# Antibody Fv design against a HEPN domain-containing protein

The target was a HEPN domain-containing protein from the Terrabacteria group, or possibly one domain of it.

Target sequence: MNPLPEHWLRFAREDLRMAELAFEDEIYNQTCFHAHQAIEKALKACLEAEGKLPPRTHKIADLIARVRGLSLSDLEGKSLRMDRFDIPPRYPDALPGMLPEGWPGRAEALEALDRAREALRRVEALR

Starting Fv (heavy chain H: and light chain L:, each numbered sequentially): VH: QVQLKESGPDLVQPSQTLSLTCTVSGFSLTDHNVHWVRQPPGKGLEWVGTLLRRGNTNYNSALKSRLSISRDTSKNQVFLKLSSLETEDTAMYYCTRGLLDGPLIEYLDYWGQGTSVTVSS VL: DIQMTQTTSSLSASLGDRVTFSCRASQDVRNYLNWYQQKPDGTVKLLIFYADQLESGVPSRFSGSGSGTDYSLTIANLEQEDFATYFCQQAVDRPLTFGSGTKLEIK

All structures and effects described here came from computer prediction, not from measurement.

## 1. L:R30Y and L:A91R

Swapping L:R30Y in CDR-L1 together with L:A91R in CDR-L3 reduced predicted binding relative to the starting design. The swaps removed a positive charge from one loop and added one to another. Neither design could be placed reliably on the target, so contacts offered no explanation, and the start remained the current lead.

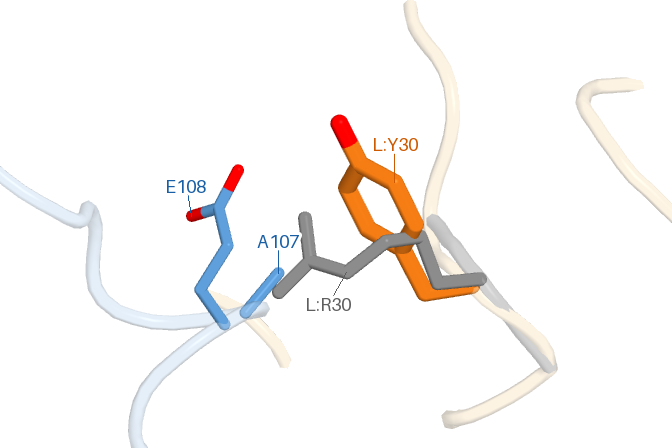
L:R30Y near target A107 and E108, with the old binder laid onto the new pose, the old side chain gray, the new one orange and target residues blue. The close-ups each come from a single predicted structure, whose polar contacts are dashed; a bond that most other predictions lack is treated as absent in the text.

## 2. H:R54Y

With H:R54Y in CDR-H2, predicted affinity decreased. A flexible, positively charged side chain became a neutral aromatic one. The charge may have mattered, but the binding mode was too uncertain to show this, and the swap was dropped.

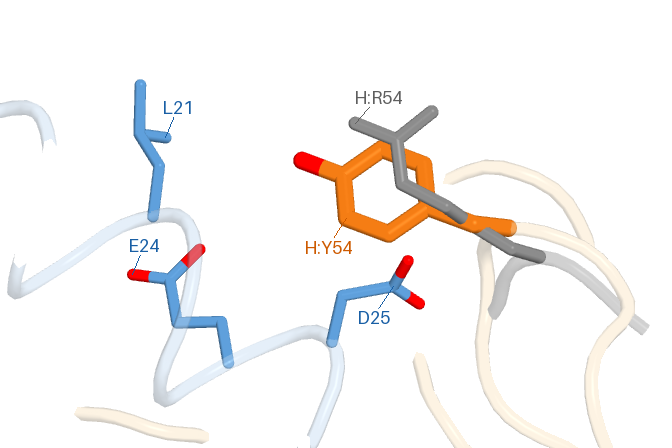
H:R54Y with target L21, E24 and D25.

## 3. H:L100I and L:Y32D

The pairing of H:L100I in CDR-H3 and L:Y32D in CDR-L1 was predicted to be damaging. The first swap moved a hydrophobic branch closer to the backbone, while the second replaced an aromatic ring with a short acid. With no dependable pose, the cause stayed unknown, and neither was kept.

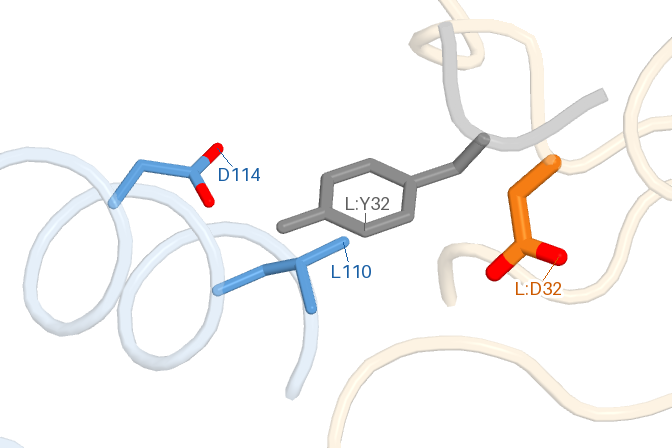
L:Y32D with target L110 and D114.

## 4. H:G98A

H:G98A, at the base of CDR-H3, improved predicted binding, and this candidate became the current lead. The Fv now adopted a defined pose, although H:A98 itself made no consistent contact with the target. Alanine allows fewer backbone conformations than glycine, so it may have helped indirectly by steadying the loop.

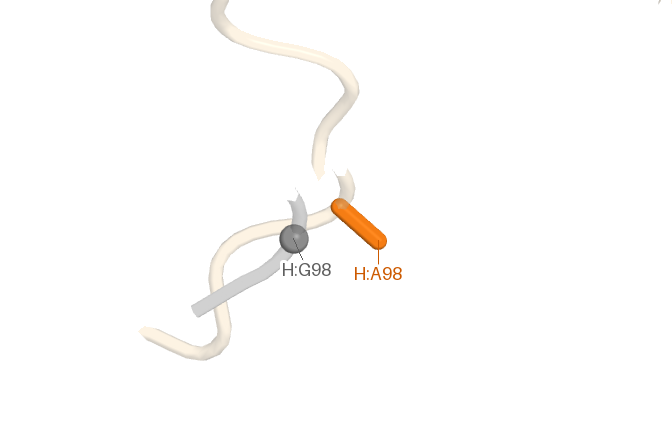
H:G98A, with no target residue close enough to be drawn.

## 5. H:L100R and L:R94Y

Predicted affinity decreased when H:L100R was combined with L:R94Y in CDR-L3. In the current lead, H:L100 rested against target E24. L:R94 formed a salt bridge with target E26 and lay against target R106 despite their like charges.

The candidate had no reliable pose and was set aside. Tyrosine could not have preserved the salt bridge, but the bulky new charge at H:100 might also have contributed.

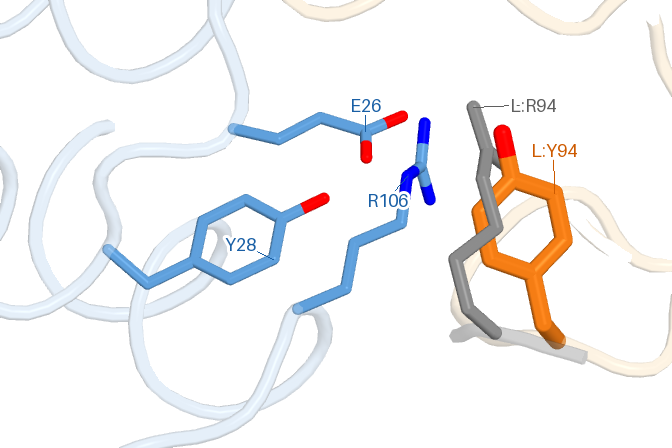
L:R94Y with target E26, Y28 and R106.

## 6. H:N58D and H:L104I

Together, H:N58D in CDR-H2 and H:L104I in CDR-H3 were predicted to be severely damaging. H:N58 had hydrogen-bonded to target E26, and H:L104 had nestled against a helical patch formed by target F23, L110, L113 and R117.

The pose became uncertain, and both swaps were discarded. Aspartate would replace a hydrogen-bond donor with a negative charge beside a glutamate, while isoleucine might fit the largely hydrophobic patch less well. Their effects could not be separated.

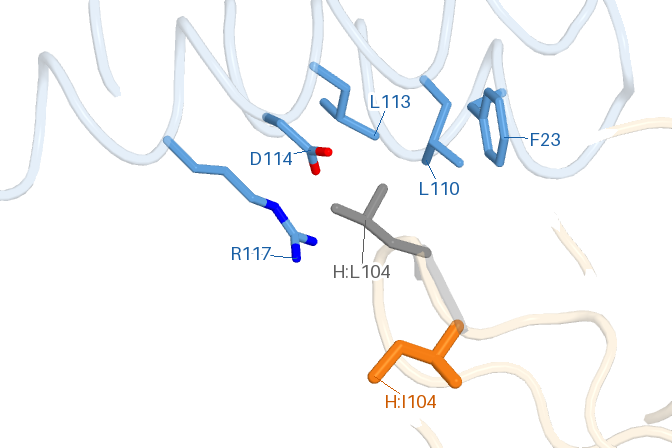
H:L104I with target F23, L110, L113, D114 and R117.

## 7. H:R53D and H:R54M

The CDR-H2 swaps H:R53D and H:R54M greatly reduced predicted binding. In the current lead, H:R53 formed a salt bridge with target E24, and H:R54 both leaned on and salt-bridged to target D25.

The candidate lacked a trustworthy pose and was not kept. Removing both positive charges and adding an acid probably made the loop a poor match for this acidic stretch, consistent with the earlier result for H:R54Y alone.

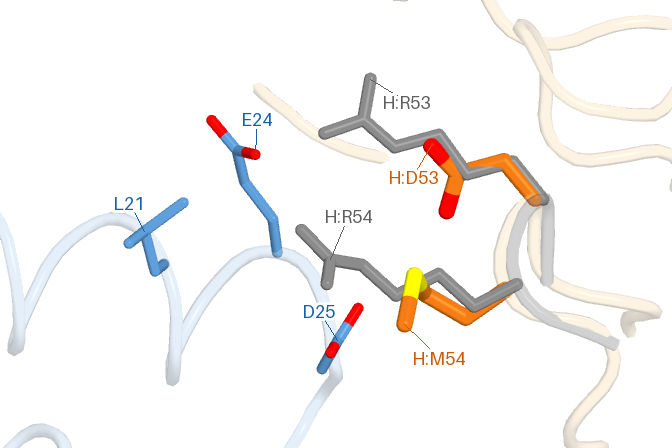
H:R54M and H:R53D near target L21, E24 and D25, with the variant laid onto the earlier design's pose.

## 8. H:G102E

H:G102E in CDR-H3 was predicted to be advantageous and joined H:G98A in the current lead. The glycine had made no lasting target contact, whereas the glutamate formed a salt bridge with target R117.

Nearby, H:L100 gained contact with target F23, H:P103 lost its contact with target R117, and H:E106 lost a salt bridge to target R106. The new charge pair at the edge of the hydrophobic patch apparently outweighed these losses.

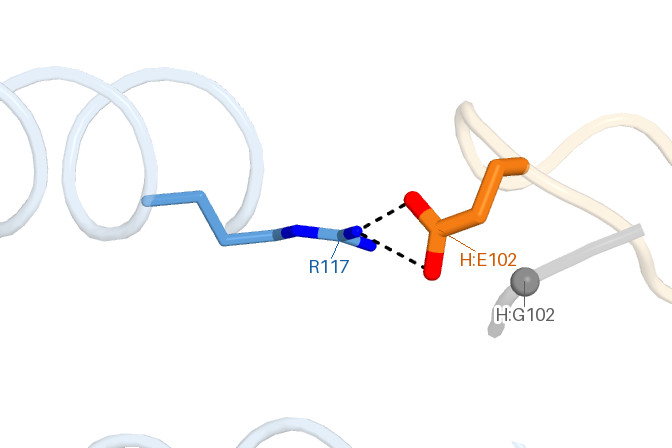
H:G102E with target R117.

## 9. H:L52V and L:A91I

Predicted affinity decreased sharply with H:L52V in CDR-H2 and L:A91I in CDR-L3. H:L52 had rested on target E26, and valine touched both D25 and E26. L:A91 had only grazed target R106, and isoleucine grazed L110 as well.

H:L100 shifted from target F23 to E24, H:E106 regained its salt bridge to target R106, and L:Y32 met target D114. These contacts did not explain so large a decline, and the current lead stood.

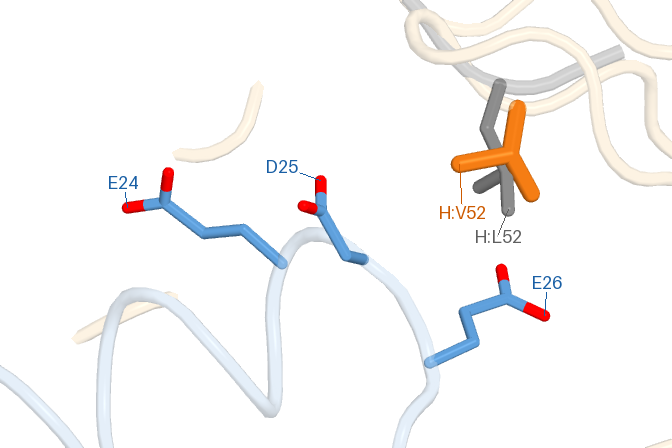
H:L52V with target E24, D25 and E26.

## 10. L:R30M

On its own, L:R30M reduced predicted binding. The arginine's salt bridge with target D114 gave way to a nonpolar contact between methionine and target E111.

Elsewhere, H:L100 left target F23. H:E106 moved away from target E26 and paired with target R106, which also gained hydrogen bonds to the backbone of L:A91 and L:V92. These gains evidently did not compensate, suggesting that this acidic helix face preferred a positive partner. L:R30 was retained.

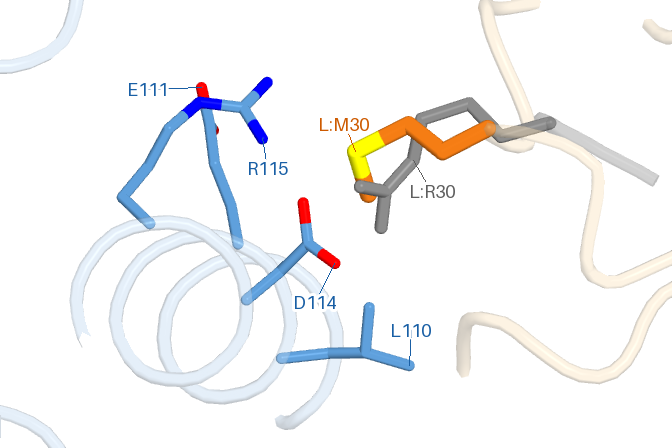
L:R30M with target L110, E111, D114 and R115.

## 11. H:E102W and L:R94Y

Combining H:E102W with L:R94Y was predicted to be highly damaging. Aromatic rings replaced the side chains that had formed salt bridges with target R117 and E26, respectively, and the Fv could no longer be positioned with confidence. Losing these charge pairs was a plausible cause, though neither swap was tested alone. Both were dropped.

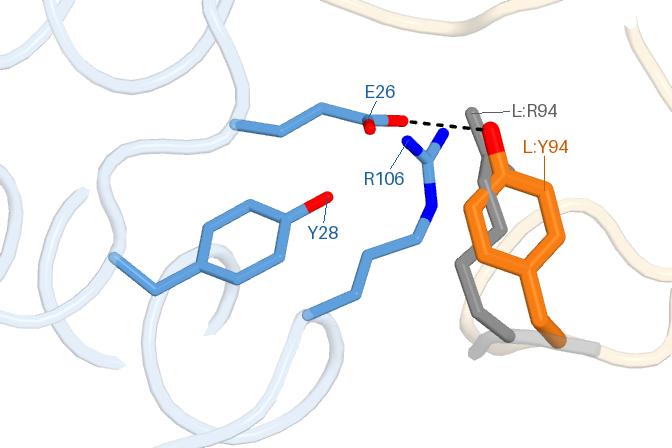
L:R94Y with target E26, Y28 and R106.

## 12. H:N56R and L:V92I

Predicted affinity increased with H:N56R in CDR-H2 and L:V92I in CDR-L3, and both entered the current lead. H:N56 had hydrogen-bonded to the backbone of target D25. Arginine kept that bond, added a salt bridge to D25 and lay along target D25 and I27. L:I92 preserved valine's contact with target A107 and added a backbone-to-backbone hydrogen bond with it.

H:R54 switched its salt bridge from target D25 to E24, L:Y32 lost a hydrogen bond to target D114, and L:D93 came near the like-charged target E108. A further arginine plausibly suited the acidic stretch, but the gain could not be assigned to either swap.

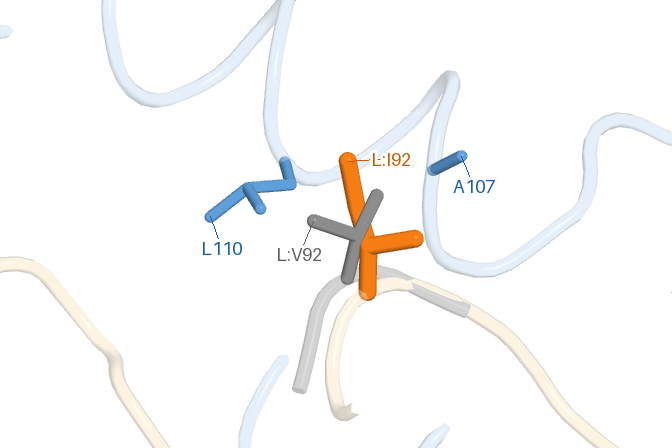
L:V92I with target A107 and L110.

## 13. L:I92L

L:I92L was predicted to be tolerated, leaving binding about the same. Leucine still sat against target A107 but lacked the backbone hydrogen bond, which suggested that this bond contributed little. The current lead kept its isoleucine.

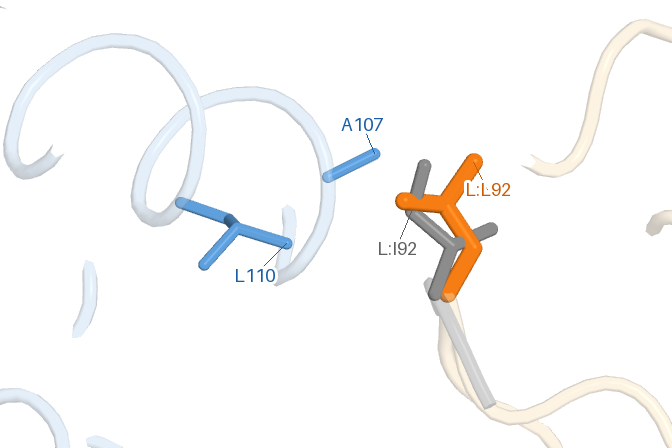
L:I92L with target A107 and L110.

## 14. H:L100W and L:D93V

With H:L100W and L:D93V, predicted binding was strongly reduced, and neither swap was kept. H:L100 had brushed target E24 and R106, whereas tryptophan brushed R117. L:D93 had rested on target A107 and hydrogen-bonded to the backbone of R106 and A107. Valine removed the like-charge pairing with target E108 but made only faint contact with R106 and A107.

L:R30 traded its salt bridge to target D114 for one to E111 and a hydrogen bond to the A107 backbone. H:R56 left target I27, H:R54 approached the like-charged target R17, and H:E106 moved away from target E26. The lost aspartate hydrogen bonds, the bulk of tryptophan, or both may have unsettled the interface.

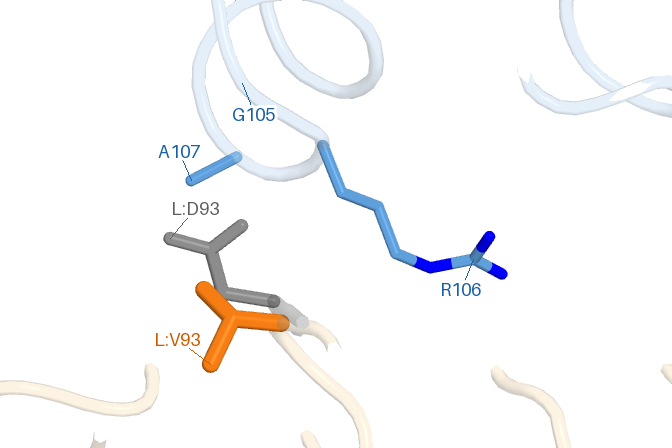
L:D93V with target G105, R106 and A107.

## The best design and what the target favors

The best design came from candidate 12 and carried H:N56R, H:G98A, H:G102E and L:V92I. Its predicted binding was greatly improved over the start, with moderate confidence in the modelled interface.

Final sequence: VH: QVQLKESGPDLVQPSQTLSLTCTVSGFSLTDHNVHWVRQPPGKGLEWVGTLLRRGRTNYNSALKSRLSISRDTSKNQVFLKLSSLETEDTAMYYCTRALLDEPLIEYLDYWGQGTSVTVSS VL: DIQMTQTTSSLSASLGDRVTFSCRASQDVRNYLNWYQQKPDGTVKLLIFYADQLESGVPSRFSGSGSGTDYSLTIANLEQEDFATYFCQQAIDRPLTFGSGTKLEIK

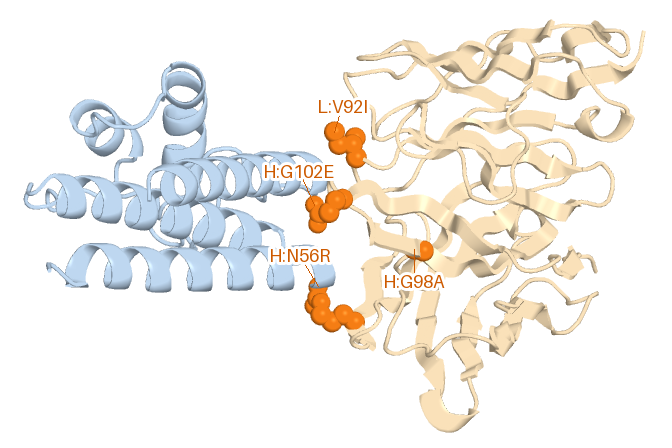
The whole final complex, with the target pale blue, the binder pale orange and side chains that differ from the start as orange spheres.

The predictions favored positive charge facing the target's acidic E24 to E26 stretch. H:R53 and H:R54 paired with E24, H:R56 with D25, and L:R94 with E26, which also accepted a hydrogen bond from H:N58. On the neighboring helix, they favored arginine at L:30 for target D114 and glutamate at H:102 for target R117.

Hydrophobic contact centered on H:L104 against target F23, L110, L113 and R117, with L:Y32 also on L110. L:D93 hydrogen-bonded to the target backbone at R106 and A107. Either isoleucine or leucine suited L:92, and alanine was preferred over glycine at H:98 despite making no steady contact.

The predictions argued against removing salt-bridging side chains, most directly at H:54 and L:30. Acids facing target E24 to E26, larger residues at L:91 and replacements for H:L100 also appeared only in candidates with lower predicted affinity, though always alongside another swap.